Client: The target is a polymerase nucleotidyl transferase domain-containing protein from Thermoprotei: MSSGVEYFIERTEKRKKYFVKYKDYCRLIKRELTKKFGSVRVIVFGSTVRGDYNPALSDIDILVVTSRKLSSRERAAIINFIRNKIIRDPEAPFEIHIASEKEHREWYKKFIDKQIEI

The starting nanobody is: QVQLVESGGGSVQAGGSLRLSCAASGSIANAEMMGWYRQAPGKQRELVAAILGTGRTFYADFVKGRFTISRDNAKNTVYLQMNSLKPEDTAVYYCKALIEGPGGDSGLEDYWGQGTQVTVSS

Backbone model:
Amino acid sequence: MSSGVEYFIERTEKRKKYFVKYKDYCRLIKRELTKKFGSVRVIVFGSTVRGDYNPALSDIDILVVTSRKLSSRERAAIINFIRNKIIRDPEAPFEIHIASEKEHREWYKKFIDKQIEI
Amino acid sequence: QVQLVESGGGSVQAGGSLRLSCAASGSIANAEMMGWYRQAPGKQRELVAAILGTGRTFYADFVKGRFTISRDNAKNTVYLQMNSLKPEDTAVYYCKALIEGPGGDSGLEDYWGQGTQVTVSS
């Protein structure tokens, strides 16, 4: 059996649970972010929401929307907290975006066709 | 602090192609996002395409399949390749960048170019 085929099968199997249960993981993320950093909005978009994802290749796009503009350090702290304290799996397919309400309105909202707010 | 200068606009017949460039006066390696907006006369400015710092791209529904956004960090330049142009694409095209402001604590700031005219005749 080709090592390339085996790699995609293993990668698909390892990542599938995140796509199937993405809302549960995002609710956990929102809950833990709210405890640590205060109230935030969590929006999911992209192929996961449309239902046309490939578990081996796709990302789960998460937009964390904050009430104020955050510094680079503050944004990194949120991303690190999600990755290292909440999810704790480097193979997890989440792509994390941090935006203020202004950035959501002026950038993300304009190119997102389908979204789910958690 | 960052200045954006668009070029490559002009007049073309329907079905033609143009390549827009957006040269930045400073490094774009750490830009959170860069993109192209357009504004036709009497209309509101609208997003055309965006490219994230990761290389991930996004397109408005009306341009998918015809336009391609790309960037070259070594040249501090973002491109918009526009193919199969239609008269409806006639507009001033603006480059926009979302980049960390000076001082490190100011957060992400928007910078705009002055725009370049694209005219598509039928």

Where do they meet?

Consultant: Mostly along target helices, around R75 and from K102 to F111, plus strand residues D61 and E95. Numbering is sequential along each chain, without an antibody scheme. Nothing here is measured; all structures and binding effects are predictions.

Client: Trial 1 makes the binder substitutions G35→Y, A50→S and R56→K. What happens?

Consultant: G35 grazes target W107, A50 rests against F111, and R56 forms salt bridges with D61 and E95. The variant comes out far behind in the prediction. It has no reliable pose, so the cause is unclear.

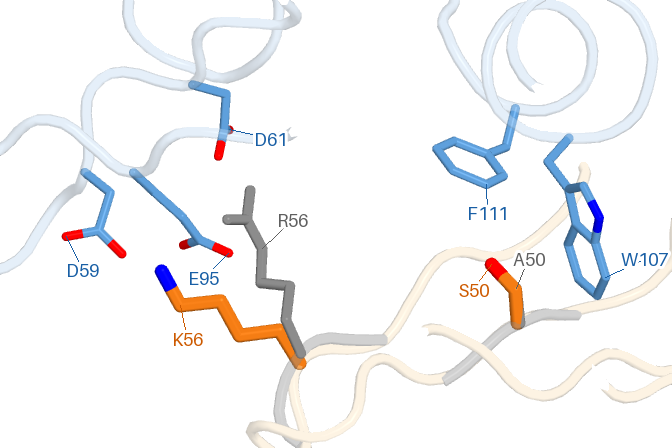
R56→K and A50→S overlaid on the earlier pose, old side chains gray and new orange, with target D61, E95 and F111 in blue. Only one of the repeated predictions is pictured each time, with dashes for its possible hydrogen bonds; only those that persist from model to model count as bonds in the text.

Client: Trial 2 combines F58→V, S106→A and L108→F.

Consultant: F58 contacts target F111, S106 brushes K69, and L108 lies against R75 and E103. This is predicted to be strongly deleterious. No dependable pose emerges, though valine may cover F111 poorly.

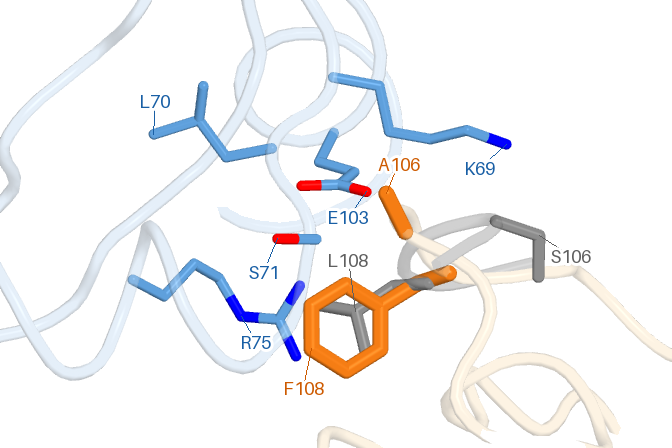
L108→F and S106→A on the earlier pose, with target K69, R75 and E103.

Client: What about trial 3, with L52→D, K96→T and L108→F?

Consultant: L52 skims target E95 and H97, K96 pairs with E106 and touches W107, and L108 meets R75 and E103. The variant is much less likely to bind, by the model. Its placement is uncertain; adding an acid and removing a base may suit this acidic surface badly.

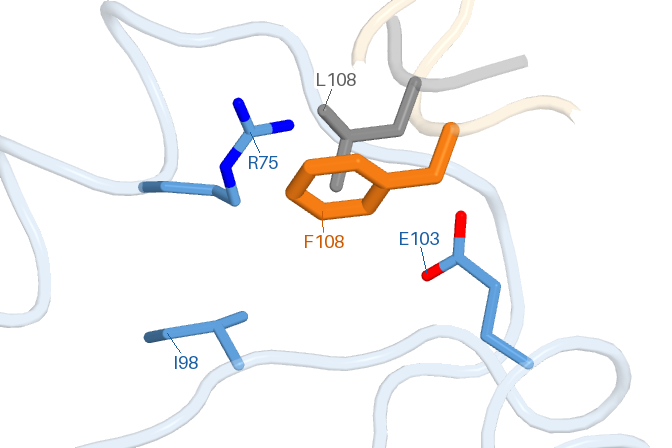
L108→F with target R75, I98 and E103.

Client: Trial 4 tries M33→S, R56→Y and F58→R.

Consultant: M33 nestles against target W107, Y108 and F111, R56 bridges D61 and E95, and F58 meets F111. The prediction puts this far behind, without a trustworthy pose. Both nonpolar contact and charge pairing plausibly suffer.

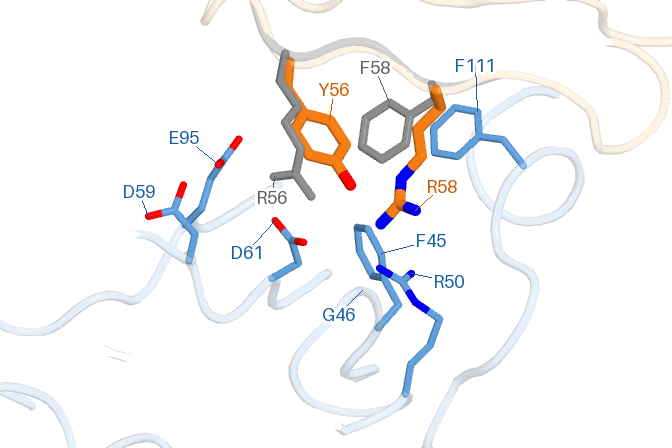
R56→Y and F58→R on the earlier pose, with target D61, E95 and F111.

Client: And trial 5, M33→E, T54→S and L98→M?

Consultant: M33 covers those target aromatics, T54 grazes E95, and L98 contacts E103 and W107. Together the substitutions are predicted to be highly deleterious. The pose is unresolved, but burying glutamate among rings could be costly.

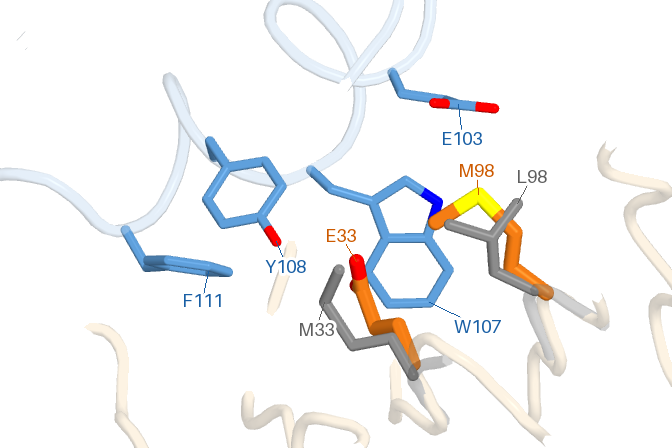
M33→E and L98→M on the earlier pose, with target W107, Y108 and F111.

Client: Trial 6 has F58→V, E100→Q and G107→L.

Consultant: F58 leans on target F111, E100 pairs with R75, and G107 lightly touches K69 through S71 and R75. By the model, binding is far less likely. No firm pose results; neutral glutamine cannot keep the salt bridge, which may contribute.

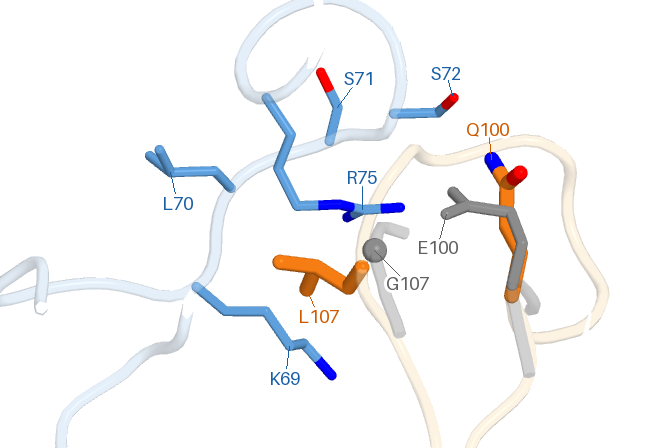
G107→L and E100→Q on the earlier pose, with target K69, S71 and R75.

Client: How does trial 7 fare, with E32→M, G35→L and F58→L?

Consultant: E32 brushes target I98 and Y108, G35 skims W107, and F58 contacts F111. It falls far behind in the prediction. With no reliable pose, I cannot single out a cause.

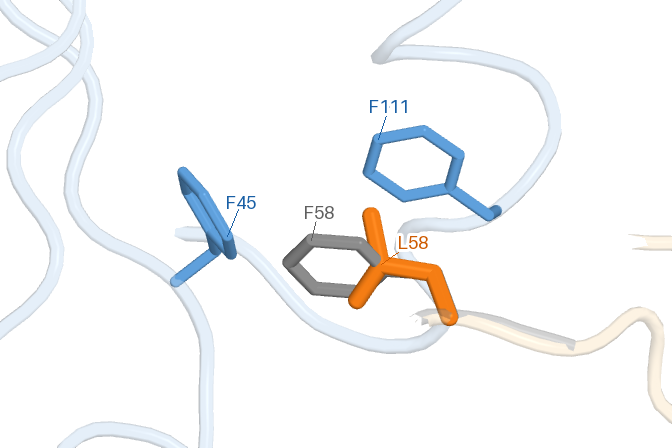
F58→L on the earlier pose, with target F45 and F111.

Client: Trial 8 is F58→H alone.

Consultant: Replacing the ring that meets target F111 is predicted to be deleterious. The pose is uncertain, but smaller, more polar histidine probably partners F111 less well.

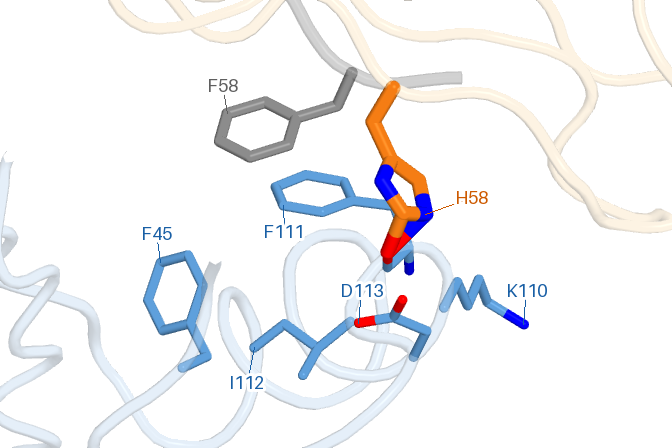
F58→H with target F45, K110 and F111.

Client: Trial 9 makes D105→S.

Consultant: D105, in CDR3, only grazes target S71. The substitution is predicted to be neutral and is not kept. Serine touches S71 just as lightly, suggesting little depends on this side chain here.

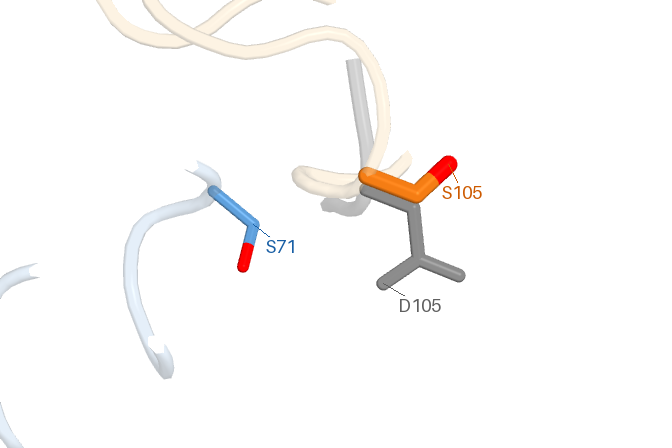
D105→S with target S71.

Client: Trial 10 combines G35→T, T54→I and L98→I.

Consultant: G35 and T54 skim target W107 and E95 respectively, while L98 rests on E103 and W107. The model finds this much less likely to bind. It gives no dependable pose; branching near the backbone might crowd W107.

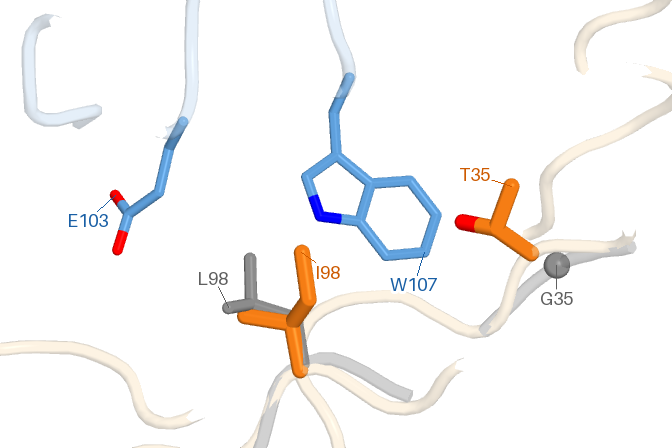
L98→I and G35→T on the earlier pose, with target E103 and W107.

Client: What about G35→N, in trial 11?

Consultant: This CDR1 glycine lies just within reach of target W107. Asparagine comes out far behind in the prediction, with no settled pose. Every variant enlarging this position fares similarly, suggesting that W107 or the nanobody's own fold needs the space.

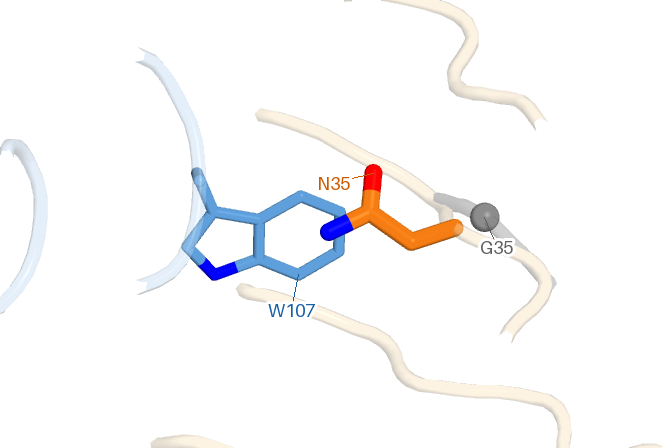
G35→N on the earlier pose, with target W107.

Client: Trial 12 makes L108→R.

Consultant: The working design is still the starting sequence, whose CDR3 L108 lies against target R75 and E103. Arginine is predicted to be strongly beneficial, and this becomes the working design. It keeps contact with R75, forms a salt bridge with E103 and hydrogen-bonds to the target's I98 backbone. Binder G104 also gains a backbone-to-backbone hydrogen bond with target S72. These polar links apparently outweigh the like charge of nearby R75.

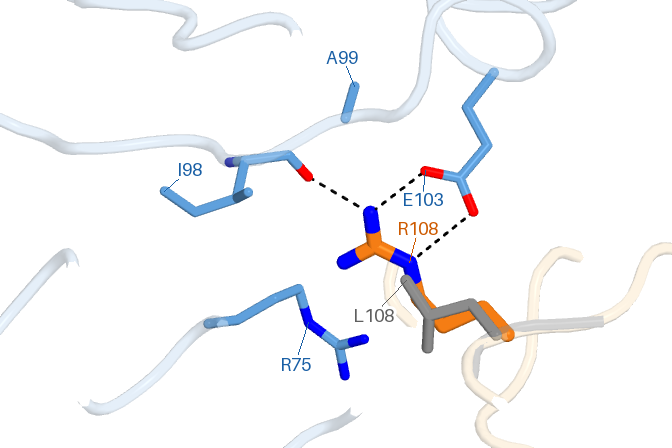
L108→R with target R75, I98 and E103.

Client: Trial 13 tries F58→H, G104→P and G107→Y.

Consultant: F58 meets target F111, G104 bonds to S72, and G107 brushes K69 through S71 and R75. The variant comes out level with the working design in the prediction and is not kept. H58 still contacts F111, P104 rests on target R73 and bonds to the S72 and R73 backbones, and Y107 covers K69 through S71. Binder S106 loses its backbone hydrogen bond to K69. Gains in CDR3 may offset a cost from histidine.

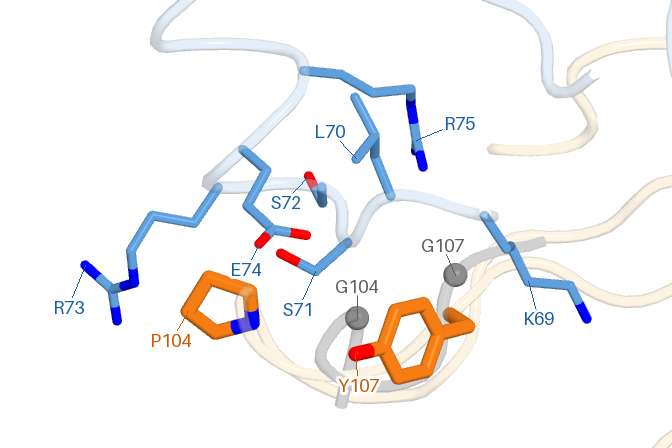
G107→Y and G104→P with target K69 through R75.

Client: Trial 14 combines G104→P, S106→E and G107→Y.

Consultant: The glycines start with those same contacts, and S106 has its backbone bond to target K69. This variant is more likely to bind, by the model, and becomes the working design. P104 and Y107 make the contacts just described, with an added backbone hydrogen bond from P104 to target S71, while binder E106 merely grazes S71 and S72. Proline may steady the loop as tyrosine fills out the interface, though no substitution is isolated.

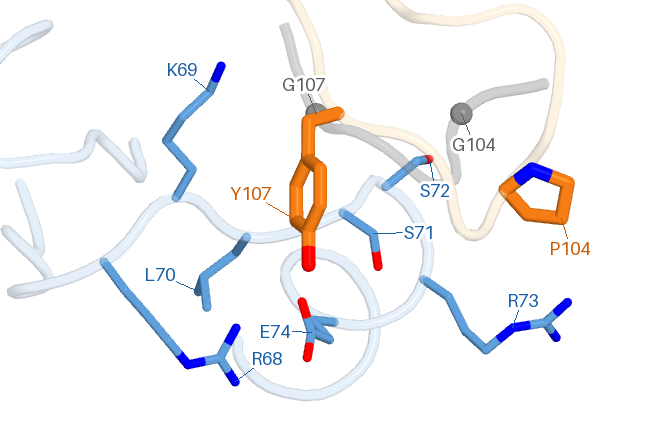
G107→Y and G104→P with target R68 through E74.

Client: And L52→W, in trial 15?

Consultant: L52, in CDR2, now lightly touches target H97 and F111. Tryptophan is predicted to be strongly deleterious and is dropped. It presses against target H97, Y108 and F111 and hydrogen-bonds to Y108, so the contacts do not explain the result.

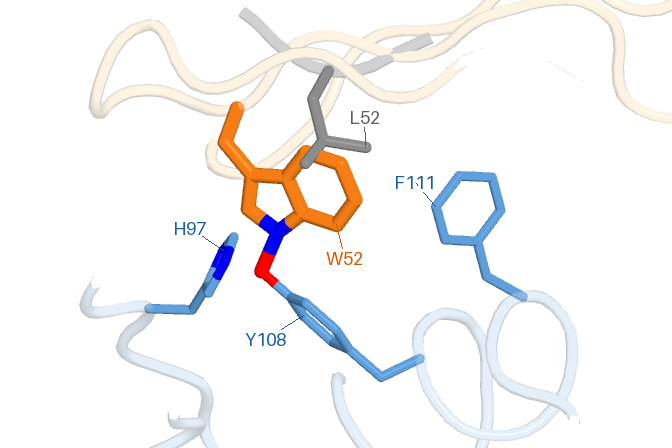
L52→W with target H97, Y108 and F111.

Client: Trial 16 makes E32→Q.

Consultant: E32, in CDR1, just reaches target Y108. The prediction is neutral, and the working design stands. Glutamine holds no consistent target contact, suggesting this charge matters little.

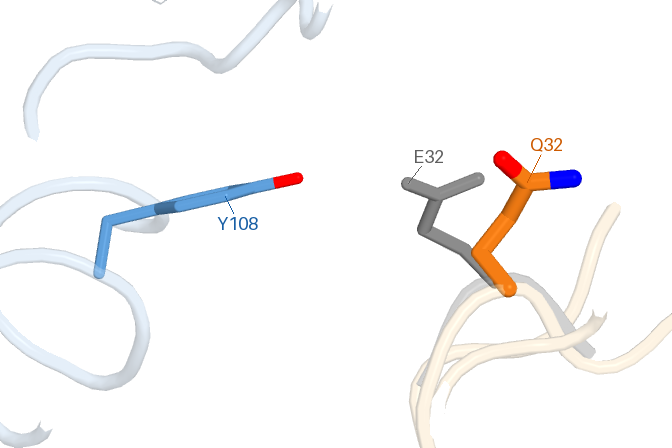
E32→Q with target Y108.

Client: Which design is best overall?

Consultant: The one from trial 14, carrying G104→P, S106→E, G107→Y and L108→R. It comes out far ahead of the start in the prediction, with a confidently modelled interface: QVQLVESGGGSVQAGGSLRLSCAASGSIANAEMMGWYRQAPGKQRELVAAILGTGRTFYADFVKGRFTISRDNAKNTVYLQMNSLKPEDTAVYYCKALIEGPGPDEYREDYWGQGTQVTVSS

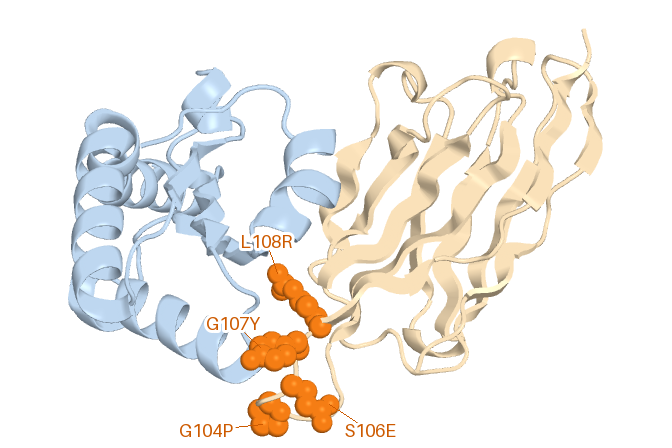
The final complex, target pale blue and binder pale orange, with side chains changed from the start as orange spheres.

Client: What does this target want from a binder?

Consultant: The predictions favor nonpolar and aromatic side chains around target W107, Y108 and F111, supplied by binder M33, Y37, L47, A50, F58 and L98, with glycine kept at 35. Complementary charges surround that patch: binder R56 pairs with target D61 and E95, K96 with E106, E100 with R75, D105 with R73, E109 with K69, and D110 with K102.

In CDR3, they favor arginine at 108, reaching target E103 and the I98 backbone, and, as a set with binder E106, P104 and Y107 along target K69 through R73. They argue against enlarging binder G35, putting histidine at 58 or placing tryptophan at 52. Stripping salt bridges also looks risky, although that evidence comes only from combined substitutions.